# Shaping an antibody Fv against a Streptomyces monooxygenase

The target is an antibiotic biosynthesis monooxygenase from Streptomyces, or possibly one domain of it: MQPAAIEVVRFTVDPANTDKLLAEHPRFAAAVRENCEGLRSLKLLRVDERTWIDVAEWETRAHALKAAEALPELPACRPLFALIDEGLSMDVGEIAAQD

The starting antibody Fv: VH: EVKLEESGGGLVQPGGSLKLSCAASGFDIDDYRMSWVRQTPDKRLELVAATKHDGDKTYYPDSVKGRFTISRDRAKNTLYLQMSSLKSEDTAMYYCTRGEFLYFGPFDYWGQGTLVTVSA VL: DIVMTQSQKFMSTSVGDRVTVTCKASQNINKVFAWYQQKPGQSPKGLIYSANIRASGVPDRFIGSGSGTDFTLTISNVQSGDLAEYFCQQGRNNRYTFGAGTKLELK

Predicted complex (target, then binder):
């Protein structure tokens, strides 16, 4: 039995495309739920004018990594990916403690 | 199935020109970042041209800036590299590559390469 | 441009060994970093992305680590099929640069 996992992806978007990002993100989330197993939640955080973080909880780390492999090939995800100017980090951590 | 197939390499004299082609299948090149990466005889890898999804922004390192031009033919799903004023140091295997931002790795697929030799 | 330094050009090893390939960036690149494997006569192949995420089909004995400026690729239980050259790469500001490569050889 594997613990639940949190995926954190930090990236930038040209500020002129903020409205497009916000419009596309729900479509991206729907595509992930339709095509990948184990997504529990997905939140888009705005850090500053151009910096954003996606925070996803997955049933397991393996689910998160399998989704990361599949998503670049999904046509429904490409409009979101086209808005990303630079990816800064991706981390997938298993939950070791929780209150 | 993603495939990238380069062509157009060959032997050319210094000062000459070549146009490389990269035929893409299994995906639309307008949906991805596309690049040319070369590998010199000493095995060093160097990006020589890159373009974003929509082709609005291009990047060239100083070593080739003003001499090389990346372009696309959307109808043929083909990427090009126009090379001019070639020098002996441009001798390399030239790879066409596809990239994706989410994984922070810009080269998830590579072609087989096409050899360019610049020799007097 | 950000310079990627792989200080070892060659590394000798035996089947079953553990080896560590290192790469240092000239400035902070966060985790915008990848490892590529190139076997003789083949094109490079993506191995590790985002410093520590294995590409599809890569065995779990390949472990990437690091953030900022110092990065490592550890190969445990080395197999004869791991004979290859390994290149690191950074992509900050969409300006991709590569290390000079580290060739893994069997003793």

The site combines a helical face, including Ala68, Pro72, Arg78 and Phe81, with loop residue Ile84 and strands carrying Arg10 and Asp85 to Asp91. Antibody residues take the prefix H: (heavy) or L: (light), and unprefixed residues are the target's. Numbering is sequential along each chain.

Every structure and outcome here is a computed prediction, with no binding measured. Each trial modifies the baseline, the best design so far, and is compared with it.

## Around Leu88 and the helical face

What happens with L:V32T and L:I53V? L:Val32 packs against Leu88, while L:Ile53 grazes Met90. The design ranks worse. Both contacts persist, so the cost may come from a polar hydroxyl beside a leucine, though the shortened L:53 could also contribute.

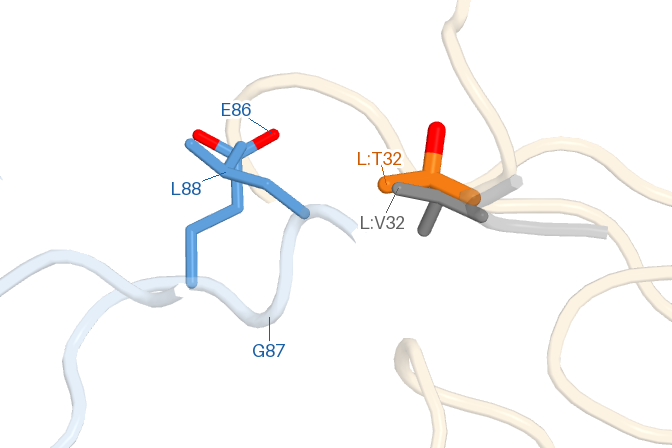
L:V32T beside Glu86, Gly87 and Leu88, with the old side chain gray, the new one orange and target residues blue. Only one of the repeated predictions is pictured each time, with dashes for its possible hydrogen bonds; the text goes by what most predictions agree on, which may be fewer bonds.

How do H:Y32W and L:S50V fare? H:Tyr32 hydrogen-bonds to the backbone of Pro72, and L:Ser50 to that of Met90. The ranking hardly moves, and the baseline stays. Tryptophan packs on Glu73 and valine on Ser89 and Met90, while L:Lys31 loses its packing on Asp91. The new packing may offset the lost hydrogen bonds.

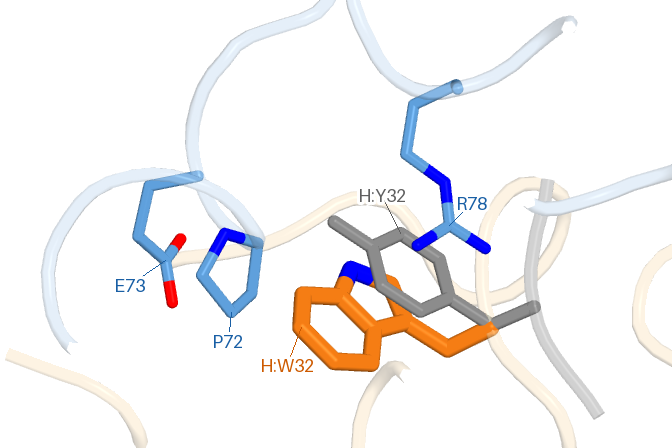
H:Y32W with Pro72, Glu73 and Arg78.

What about L:V32M with L:N94K? The valine rests on Leu88, and L:Asn94 hydrogen-bonds to the Asp85 backbone. This pair ranks far worse. The complex cannot be modelled with confidence, leaving no reliable contacts to read. Methionine might crowd Leu88, but the lysine cannot be ruled out.

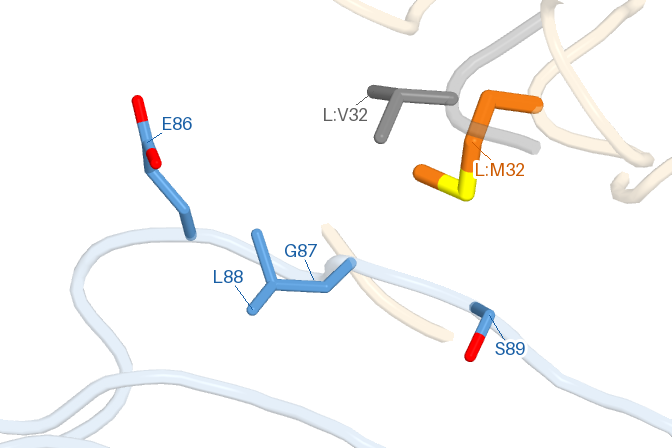
L:V32M near Glu86, Gly87, Leu88 and Ser89.

What do H:H53K and H:Y109K do? H:His53 brushes Phe81 and Ala82, and H:Tyr109 has no lasting contact. The result ranks about level with the baseline, which is retained. H:Lys53 skims Phe81, H:Lys109 remains unengaged, and L:Asn94 loses its hydrogen bond. Neither new charge finds a partner, which may explain the small effect.

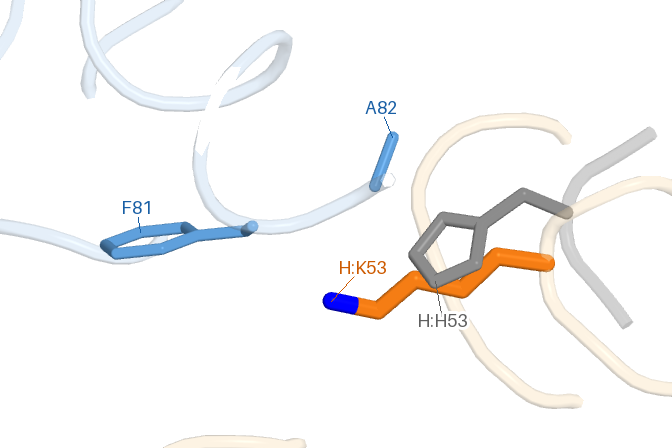
H:H53K beside Phe81 and Ala82.

## CDR-H3 and the loops around it

How does the design respond to H:Y32F and H:L102R? The tyrosine bonds to the Pro72 backbone, and H:Leu102 packs against Val9 and Phe81. It ranks better, and both substitutions enter the baseline. Phenylalanine packs on Pro72, while arginine forms a salt bridge with Glu7. An aromatic ring suits proline and a long cation can reach an acid, so either could account for the gain.

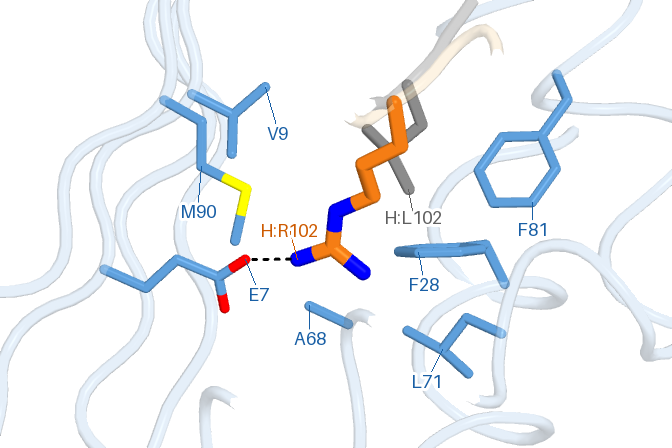
H:L102R among Glu7, Val9, Phe28, Ala68, Leu71, Phe81 and Met90.

What follows from H:E100F and L:K31H? H:Glu100 lies against Pro72. L:Lys31 pairs backbone to backbone with Leu88, packs on Ser89 and Asp91, and forms a salt bridge with Asp91. The variant ranks far worse. Phenylalanine still meets Pro72, but histidine replaces the lysine's whole network with a hydrogen bond to the Met90 backbone. Despite new CDR-H3 packing, H:Arg33 also loses a hydrogen bond to Ile84, and L:Arg92 its packing on Glu86. A loosened hold on the strand is the likely cause.

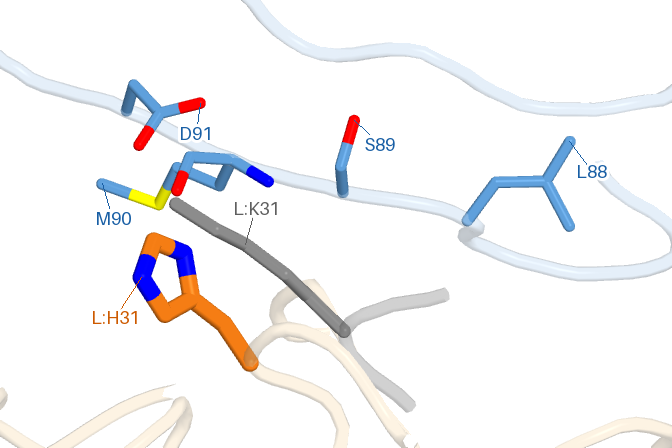
L:K31H along Leu88, Ser89, Met90 and Asp91.

Where do H:Y103I and L:G91N lead? H:Tyr103 packs on Met90, and L:Gly91 just reaches Glu86. Together they rank worse. Isoleucine sits against Ile84 and Gly87 instead, and asparagine makes no consistent contact. H:Phe101 gains packing on Pro72, but H:Asp31 loses packing on Arg78 and L:Ser56 its hydrogen bond to Glu69, suggesting a less favorable seating of the Fv.

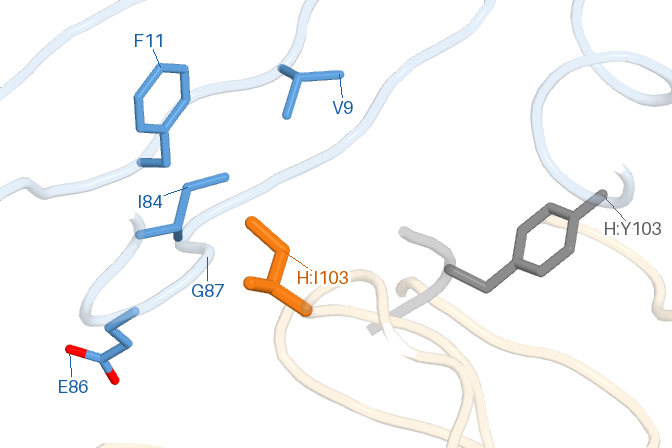
H:Y103I with Val9, Phe11, Ile84, Glu86 and Gly87, the old binder superimposed on the new pose.

What is the effect of H:E100M and L:N93R? The glutamate packs on Pro72, and L:Asn93 bonds to Glu86 through its own backbone. The ranking is essentially unchanged, so neither is kept. Methionine only brushes Pro72, and nearby contacts reshuffle. Arginine preserves the Glu86 bond, probably because a main-chain interaction depends little on the side chain.

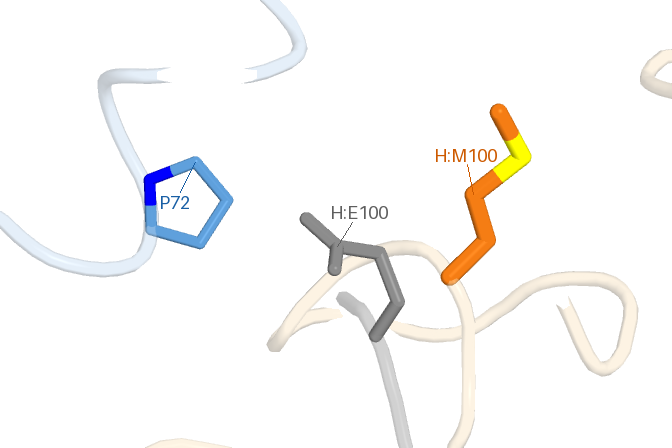
H:E100M next to Pro72.

## The strands and their charged neighbors

How do L:N30E and L:N52T compare? L:Asn30 lightly touches Leu88, as L:Asn52 does Met90 and Asp91. This design ranks better and becomes the baseline. Glutamate forms a salt bridge with Arg10 and packs on Leu88, while threonine merely grazes Met90. The new charge pair is the likelier explanation, although it is not tested alone.

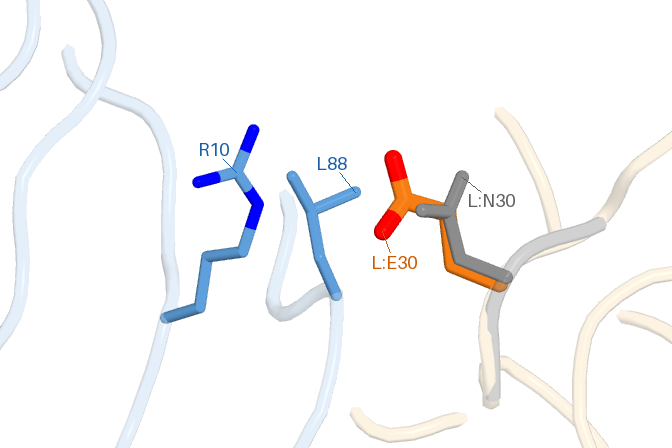
L:N30E with Arg10 and Leu88.

What comes of H:D31N and L:R92K? Each old residue packs against an oppositely charged partner and forms a salt bridge, H:Asp31 with Arg78 and L:Arg92 with Glu86. The pair ranks worse. Lysine keeps both interactions with Glu86, but neutral asparagine scarcely reaches Arg78, pointing to that lost bridge as the probable cost.

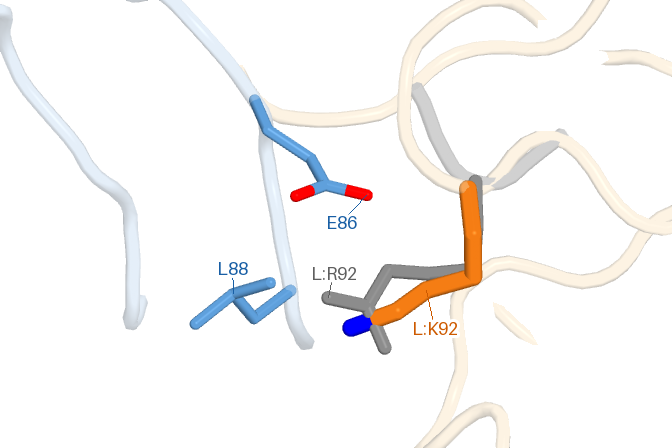
L:R92K beside Glu86 and Leu88.

What if H:R102Y and H:Y103R exchange two neighbors? In the current model, H:Arg102 bonds to the Ala68 backbone and packs on Ala68 and Phe81, while H:Tyr103 lies on Val9 and Ile84. The swap ranks about the same and is set aside. Tyrosine hydrogen-bonds to Glu7 and packs on Ala68, Leu71 and Phe81, and arginine packs on Ala68. Both offer a large packing surface with a polar tip, which may let them trade places.

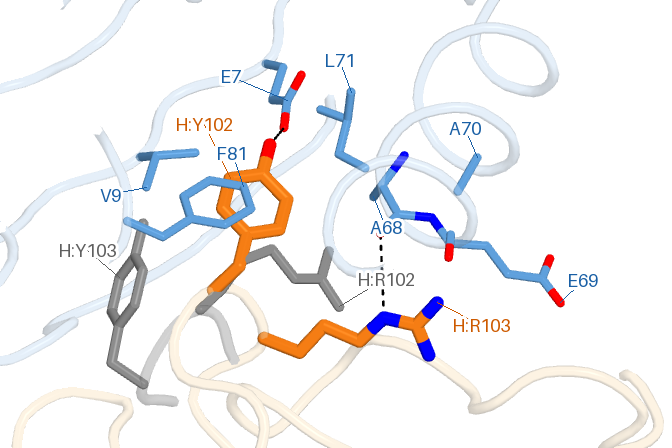
H:R102Y and H:Y103R among Glu7, Val9, Ala68, Glu69, Ala70, Leu71 and Phe81.

How do H:E100N and L:T52I turn out? The glutamate now only skims Pro72, and the threonine Met90. The design ranks worse. Both replacements remain marginal, and L:Glu30 loses its packing on Leu88 while other contacts appear elsewhere. These shifts give no clear explanation.

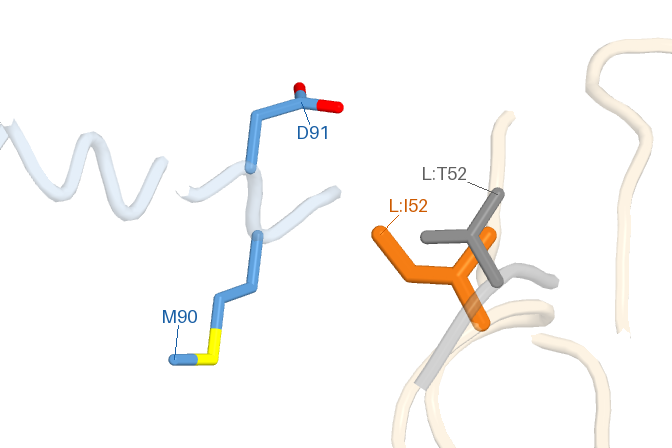
L:T52I near Met90 and Asp91.

What changes with L:S50T and L:R92F? The serine bonds to the Met90 backbone, and the arginine packs and pairs with Glu86. This variant ranks far worse. Both new residues pack on the same partners without the polar links, and H:His53 loses a hydrogen bond to the Ala82 backbone. Since L:Ser50 gave up its bond in an earlier, neutral trial, the missing salt bridge is the stronger suspect.

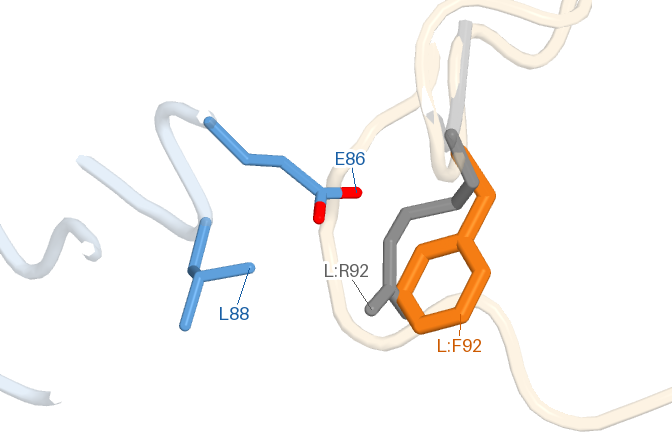
L:R92F beside Glu86 and Leu88.

## The heavy-chain loops and CDR-L3

What do H:E100D and H:F101P bring? H:Glu100 grazes Pro72, while H:Phe101 packs on Pro72, Arg78 and Phe81. The design ranks better, and both substitutions are carried forward. Aspartate remains peripheral, and proline keeps the packing on Pro72 and Phe81. No added contact explains the gain, but proline may stiffen the loop in a suitable shape.

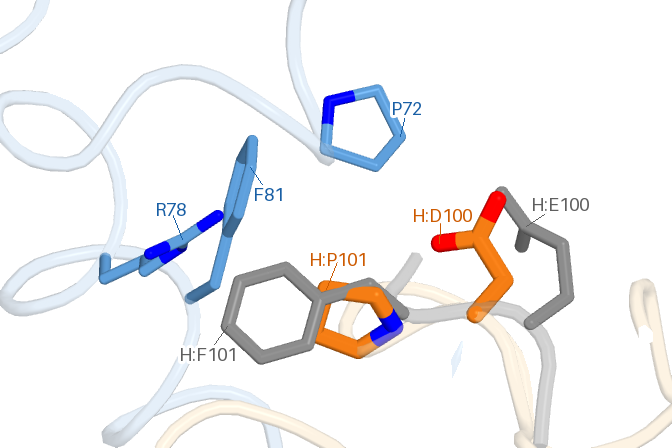
H:F101P and H:E100D with Pro72, Arg78 and Phe81.

How does the interface take H:R33H and H:F104A? H:Arg33 bonds to the Ile84 backbone, and H:Phe104 lies across Asp85 and Glu86. The result ranks worse. Histidine makes no stable contact, alanine only brushes Gly87, and L:Glu30 slips off Leu88. Both shorter side chains seem to lack the reach this stretch needs.

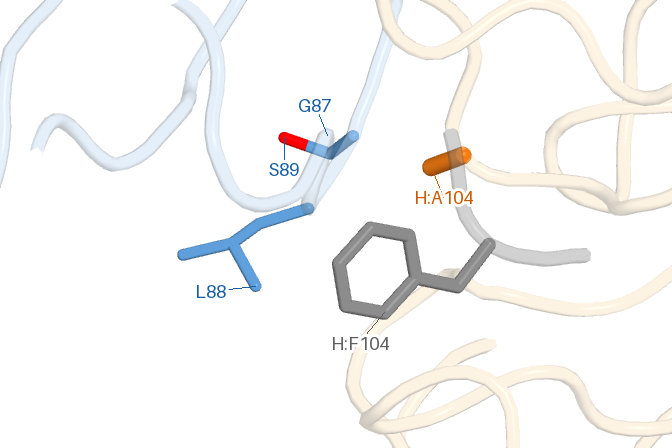
H:F104A near Gly87, Leu88 and Ser89, the old binder superimposed on the new pose.

What happens with H:D56S and L:N94F? Neither H:Asp56 nor L:Asn94 engages the target consistently in this baseline. The variant ranks no better or worse to speak of, and is not adopted. H:Phe104 picks up packing along Leu88 to Met90, but the new residues stay out of contact, probably why they matter little.

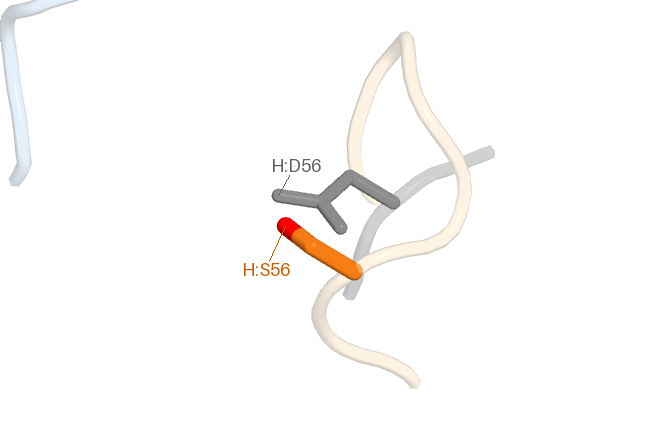
H:D56S, with no target residue near enough to draw.

## What this target wants

The best design carries H:Y32F, H:E100D, H:F101P, H:L102R, L:N30E and L:N52T. It ranks far better than the start, and its interface is predicted with confidence.

Its sequence: VH: EVKLEESGGGLVQPGGSLKLSCAASGFDIDDFRMSWVRQTPDKRLELVAATKHDGDKTYYPDSVKGRFTISRDRAKNTLYLQMSSLKSEDTAMYYCTRGDPRYFGPFDYWGQGTLVTVSA VL: DIVMTQSQKFMSTSVGDRVTVTCKASQNIEKVFAWYQQKPGQSPKGLIYSATIRASGVPDRFIGSGSGTDFTLTISNVQSGDLAEYFCQQGRNNRYTFGAGTKLELK

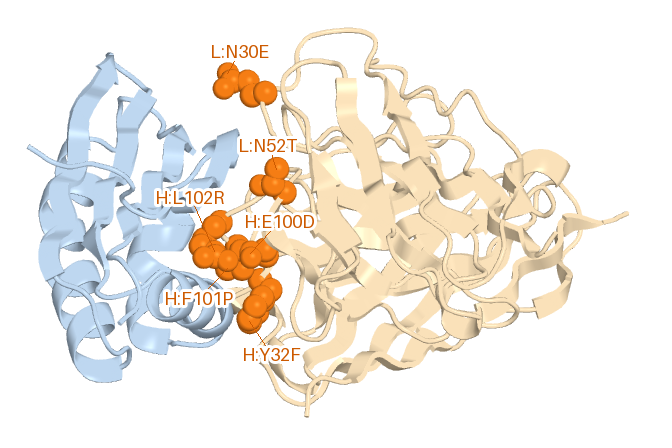
The final complex, with the target pale blue, the binder pale orange and altered side chains as orange spheres.

Because substitutions come in pairs, single-position preferences are inferences. The predictions favor matched charges: acids at H:31 for Arg78 and L:30 for Arg10, and bases at L:31 for Asp91, L:92 for Glu86 and H:98 for Glu73.

On the helical face, they favor nonpolar rings at H:32 and H:101 against Pro72, a short acid at H:100 alongside that proline at H:101, and a large side chain with a polar tip at H:102 against Ala68 and Phe81. From Ile84 along the strand, they favor a long hydrogen-bond donor at H:33, bulky side chains at H:103 and H:104, and a compact hydrophobic residue at L:32 against Leu88.

The models argue against breaking the salt bridges, shortening the side chains that reach the strand, or making L:32 polar or longer. Positions out of contact, such as H:56 and H:109, show no predicted benefit from the changes tried.